Scientist: How does a small helical protein grip a site that mixes greasy patches with both acidic and basic side chains? Our target is an NYN domain-containing protein from Pseudonocardiaceae, and the binder has 75 residues.

Target: MIADDRTLLLDLENLGSATLKPRPLRARLETLLSAAGEHHHAIAAYAVTEGEPDPIVSVLAELRVAPLRVRPGPDAAELALLAHARHVHAEGGRIFLVGSADGRFADLAALGRVELLVWEGQPVATKLTDVVHATHRVPRPTCTPVEDPPTVHHAEPEPVSDPGASIAAARPPDHPRQALAGWVVTGLVGGFTVAVGQRLLDLLAPRRRR

Starting binder: MTEADFAELRRLLKTNAELTRKMFRATRRYKAAGNDPELKEEYEDRMDYLEDRMDENAERLEFAIARIEQEERRQ

Backbone model:
């Protein structure tokens, strides 16, 4: 390892849904690797639940990115990448490209030059932006649309129990925040995590002041 | 929170609801395809595409939430 070597550290827990199907994951990784440009070493951290399949490891192998598998836990991927970066520094490395918006990676500034890779529109912790030498804002890859297959025997209307249909049928709300709250409940049933739903509800709650 | 913030959140949530409805429909039709492996594979491709779009939209929603939370802390 020499001081001019560029080490790419990818935090897959931060940069996207690493639990997705291999094809979308590969497209995201290829986009990030292209945006990183020349690099001599690459490692990607992600959480693996014991006993479940790991489709990520084979995608990383095909892209020549070393897997850093951690057990699920708060900050587990970040702490593992930081420990790896300290090892790289001990071996003489001084240049780090970091794929994450998490403020913990500000600690890398003590180890050398830090450049950042984040998705376009992704908020970055202020303490990280204060120390990085460059920030690369990467557009997400687009995927080719896949239409419904033709089906001649399924002309029946969908049942109203569909959460999205309930929102579409609702009368216009009197207050904009009330409309958003209804759509948050639909998202909790169909799409996004309880944590995201709670943060949305907190943003929508009236601010109390004494 | 600004009117633009509300409009962005509304758009992202509405898109999530539309994608969720499309995903429910694709899943139902996948099950109804029975013993037709080519049709099942076509619906699997459709479901993979919808899942990817749902994940992208959820990520944009999380980014918007985080940005708004960050702006509100500065005030």

Colleague: All the structures and binding outcomes here are computed, not measured. Each round is compared with the baseline, the best design so far.

Scientist: Take tyrosine in place of Arg21, in helix 1, which grazes target Asp162. Does that bind better or worse?

Colleague: Worse, by prediction. The variant has no reliable pose, so the cause is unclear.

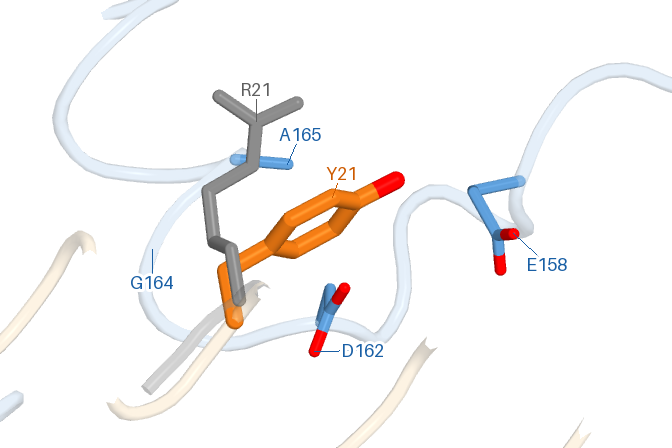
Tyrosine (orange) in place of Arg21 (gray), overlaid on the earlier pose, with target Glu158, Asp162, Gly164 and Ala165 (blue). Throughout, dashed lines are the polar contacts of just the one model drawn; the description keeps to bonds found in a majority of the models.

Scientist: In helix 1, Phe6 rests against target Arg177, Leu180 and Leu204. Does leucine in its place strengthen the hold?

Colleague: No, predicted binding weakens. Leucine's placement is uncertain, but it may cover this largely greasy patch less fully than the ring.

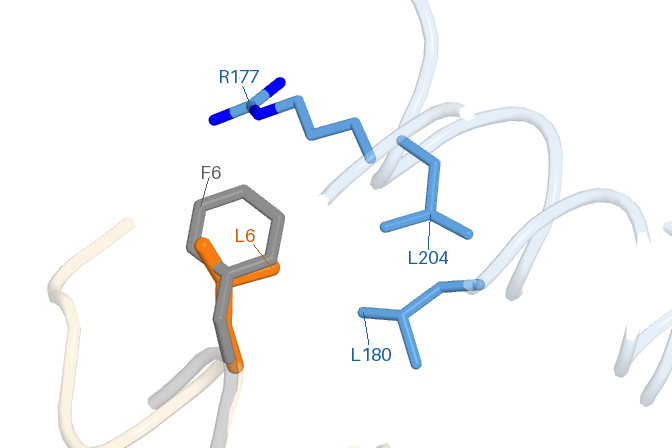
Leucine in place of Phe6, with target Arg177, Leu180 and Leu204.

Scientist: Does leucine in place of Arg67, which brushes target Pro123 from helix 2, cost anything?

Colleague: Yes, modelled binding drops. No dependable pose emerges, and that faint contact doesn't explain the loss.

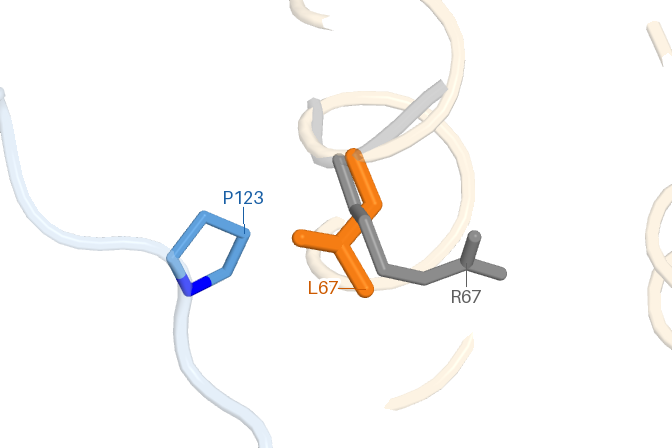
Leucine in place of Arg67, overlaid on the earlier pose, with target Pro123.

Scientist: Next door, Ala66 sits against target Pro123. Is aspartate there better or worse?

Colleague: Worse; expected binding falls. The geometry is unresolved, though a charged group may be costly to bury against a proline ring.

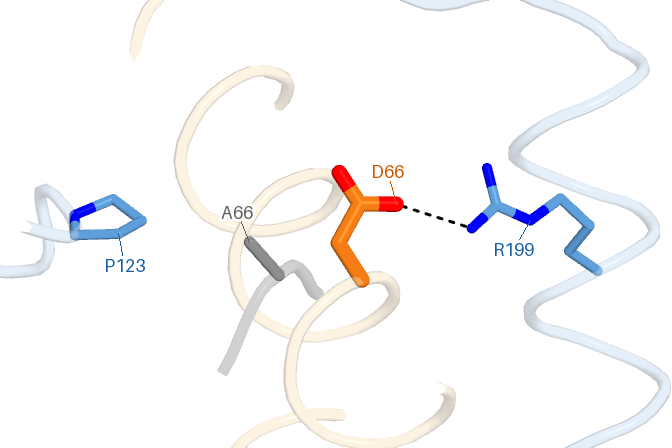
Aspartate in place of Ala66, with target Pro123 and Arg199.

Scientist: Does aspartate in place of Glu56, which leans on target Arg140 from helix 2, tighten the grip?

Colleague: Yes, predicted binding strengthens, and this becomes the baseline. Asp56 forms a salt bridge with that arginine, so the shorter side chain probably positions the same charge better.

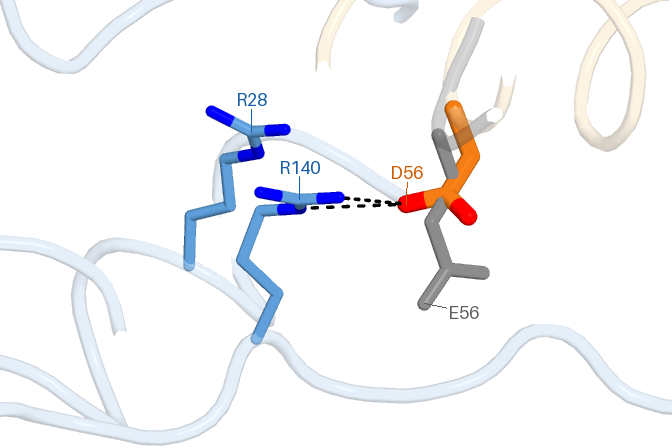
Aspartate in place of Glu56, with target Arg28 and Arg140.

Scientist: One turn along, Arg60 lies against target Arg140. Is there a penalty for serine in its place?

Colleague: No, it brings a large predicted gain and is carried forward. Ser60 hydrogen-bonds to that arginine, and removing the repulsion between two positive charges likely helps. Binder Asp56 also trades its salt bridge with target Arg140 for a backbone hydrogen bond, and pairs with target Arg28.

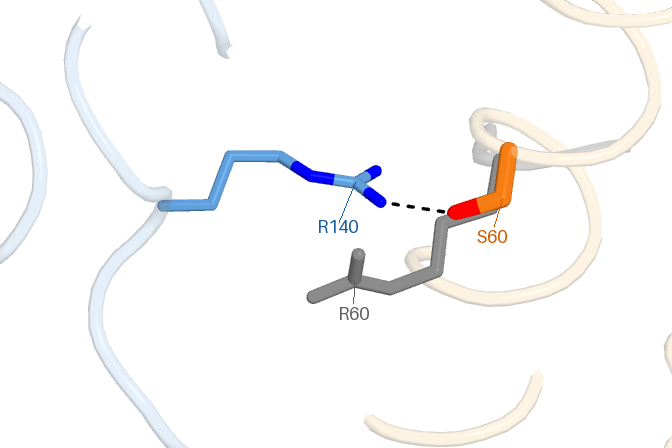
Serine in place of Arg60, with target Arg140.

Scientist: Consider leucine in place of Asp45 with glutamine in place of Phe63, both in helix 2. The aspartate skims target Val146; the ring contacts target Trp119, Gly121, Gln122 and Pro123. Better or worse?

Colleague: Far worse in the prediction, with no trustworthy pose. Losing aromatic packing is a plausible cause, but the two changes aren't separated.

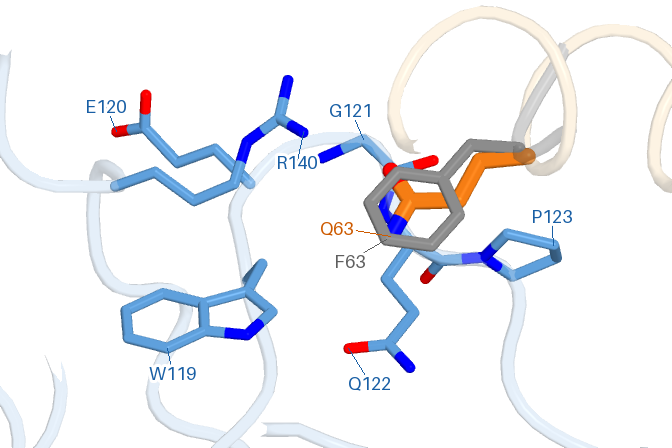
Glutamine in place of Phe63, overlaid on the earlier pose, with target Trp119 through Pro123 and Arg140.

Scientist: In helix 1, Ala17 just reaches target Trp183 and Thr186. Does tyrosine there strengthen binding?

Colleague: No, computed binding stays roughly level, so alanine remains. Tyrosine lies against both, touches target Gly164 and hydrogen-bonds to target Asp162. Binder Asn16 loses contact with target Phe192, perhaps offsetting those additions.

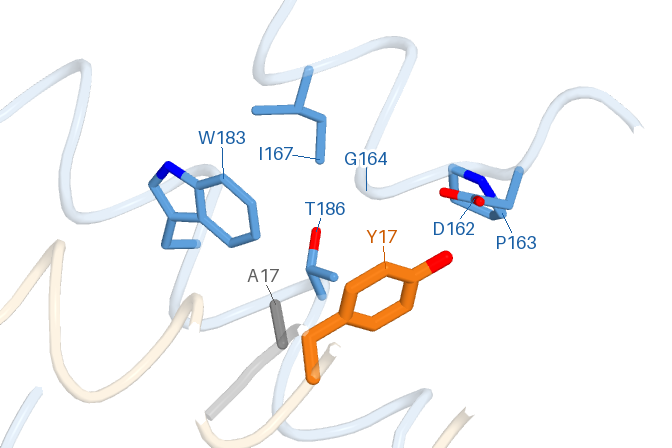
Tyrosine in place of Ala17, with target Asp162, Gly164, Trp183 and Thr186.

Scientist: What about glutamine in place of both Thr20, which meets target Gly190 from helix 1, and Phe63, on the target's Trp119 patch? Any cost?

Colleague: Yes, a large predicted loss, without a reliable pose. Both pairs that remove Phe63 fare badly, which suggests the ring matters without isolating its effect.

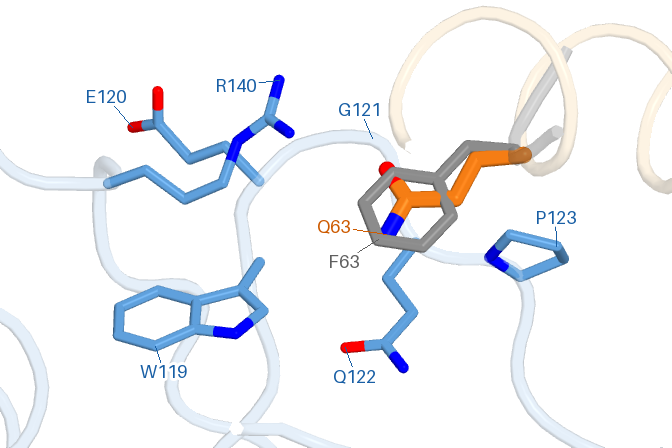
Glutamine in place of Phe63, overlaid on the earlier pose, with target Trp119 through Pro123 and Arg140.

Scientist: In helix 2, Ile65 nestles against target Arg199, Leu200 and Leu203. Is leucine better or worse?

Colleague: Neither; predicted binding is similar, and isoleucine stays. Leucine keeps the first two contacts but loses the third. Its similar size and greasiness apparently suffice.

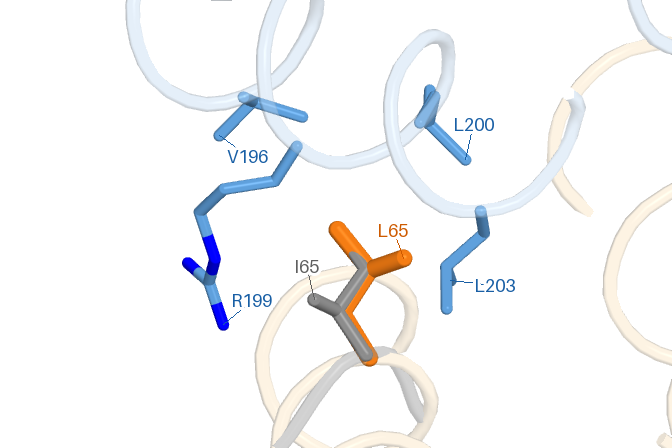
Leucine in place of Ile65, with target Val196, Arg199, Leu200 and Leu203.

Scientist: Now arginine in place of both Phe24 in helix 1 and Glu42 in helix 2, which touch target Pro163 and Pro149, respectively. Is the hold stronger?

Colleague: Yes, modelled binding improves, and both join the baseline. Arg24 has no consistent partner, while Arg42 keeps its proline contact. Binder Asp48 and Glu51 gain salt bridges to target Arg23, as Glu51 and Asp52 lose theirs to target Lys21. Extra positive charge may suit the target's acidic loop, but neither change can take the credit alone.

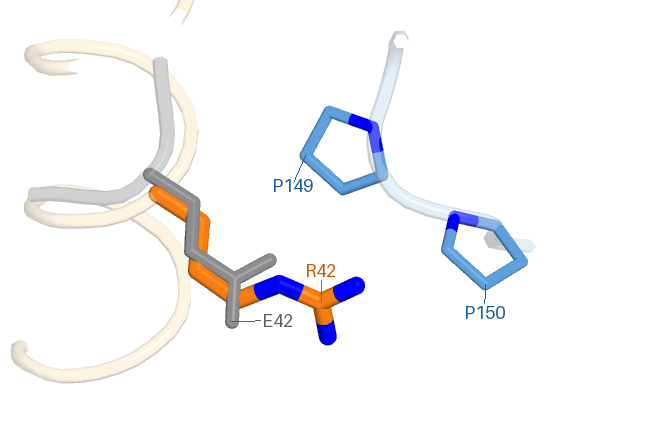
Arginine in place of Glu42, with target Pro149 and Pro150.

Scientist: Late in helix 2, Glu69 pairs with target Arg199 and touches target Leu203. Does aspartate there cost us?

Colleague: No, predicted binding holds, though the change isn't kept. The salt bridge survives without the leucine contact, suggesting either length of acid serves.

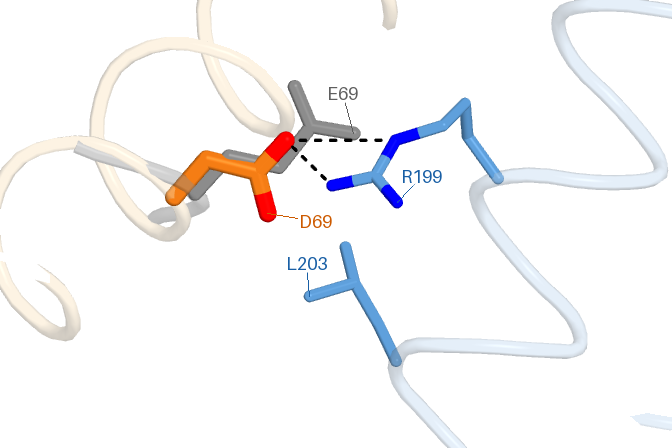
Aspartate in place of Glu69, with target Arg199 and Leu203.

Scientist: Take methionine in place of the binder's Arg28, in helix 1, plus glutamate in place of Asp45. The arginine forms salt bridges with target Glu156 and Glu158; the aspartate grazes target Val146. Better or worse?

Colleague: About the same by prediction, so the baseline stands. Met28 only brushes target Pro157, and Glu45 still grazes the valine. Binder Arg25 picks up the bridge to target Glu158, possibly compensating.

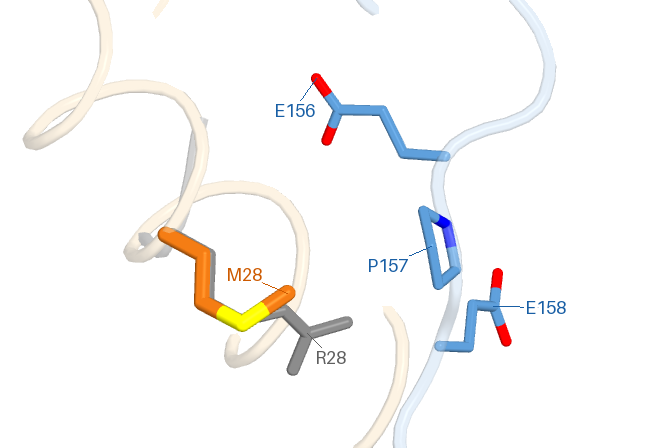
Methionine in place of binder Arg28, with target Glu156, Pro157 and Glu158.

Scientist: Does tyrosine in place of Ser60, the hydrogen-bond partner of target Arg140, strengthen binding?

Colleague: No, computed binding weakens. Tyrosine keeps the hydrogen bond and also presses against the arginine. Since serine beats both tyrosine and arginine here, a small side chain seems to fit best.

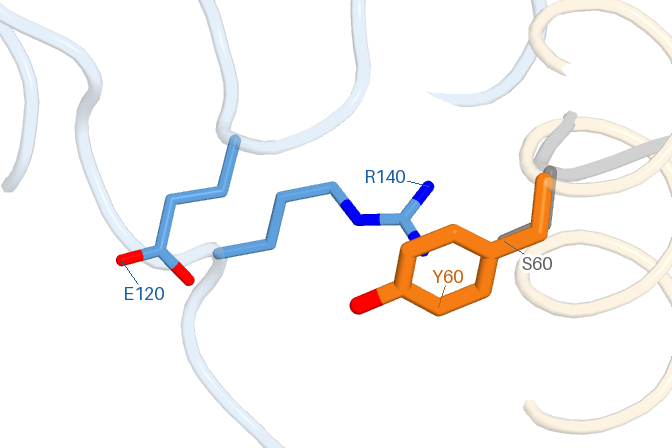
Tyrosine in place of Ser60, with target Glu120 and Arg140.

Scientist: In helix 2, Asp48 meets target Arg23 through packing, a salt bridge and a backbone hydrogen bond. Does alanine there cost anything?

Colleague: No, expected binding holds, and the baseline is unchanged. Alanine retains only the packing; neighboring binder acids may be enough for that arginine.

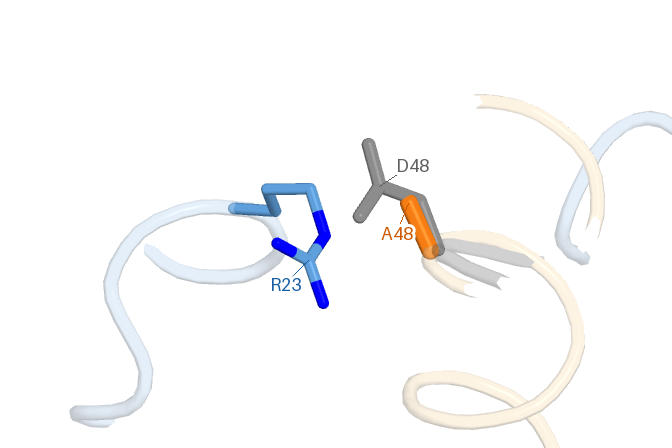
Alanine in place of Asp48, with target Arg23.

Scientist: Is alanine in place of Leu39, which rests on target Pro149 from helix 2, better or worse?

Colleague: Neither, in the prediction, so leucine stays. Alanine makes no lasting contact, but binder Arg46 takes up packing on that proline while losing its bridge to target Asp148. Neighbors may cover the gap.

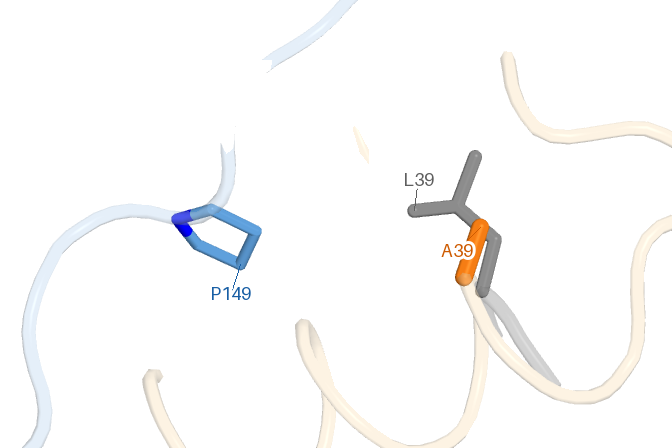
Alanine in place of Leu39, with target Pro149.

Scientist: Which design comes out best overall?

Colleague: The one carrying Arg24, Arg42, Asp56 and Ser60. It is predicted to bind far better than the start, with a confidently modelled interface.

Its sequence: MTEADFAELRRLLKTNAELTRKMRRATRRYKAAGNDPELKERYEDRMDYLEDRMDDNAESLEFAIARIEQEERRQ

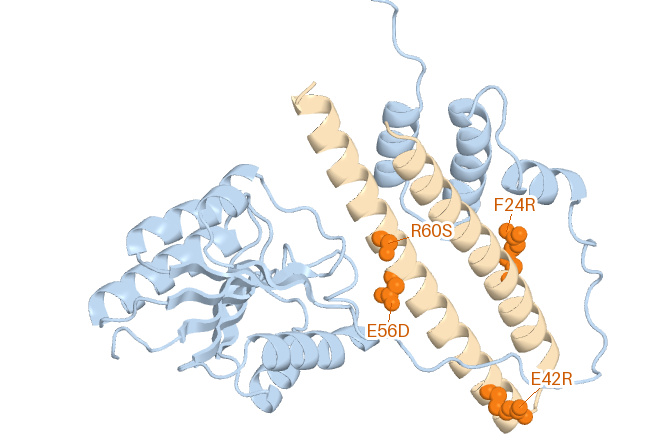
The final complex, with the target pale blue, the binder pale orange and side chains that differ from the start as orange spheres.

Scientist: So what does this target want from a binder?

Colleague: Around target Arg28 and Arg140, the predictions favor a short acid at binder position 56 and a small, neutral hydrogen-bonding residue at 60. They also favor arginines at 24 and 42, taken together.

Nonpolar side chains carry much of the remaining interface. Binder Phe6, Leu13, Leu61 and Ile65 meet the target's greasy helices, and Phe63 covers the patch around target Trp119. The predictions favor keeping the ring at 6, and probably at 63, while tolerating the alternatives tried at 17, 39, 48, 65 and 69.

They argue against bulk or positive charge at 60, aspartate at 66, tyrosine at 21 and leucine at 67. Matching charge and size near the target's arginines appears to do more for predicted binding than simply adding contacts.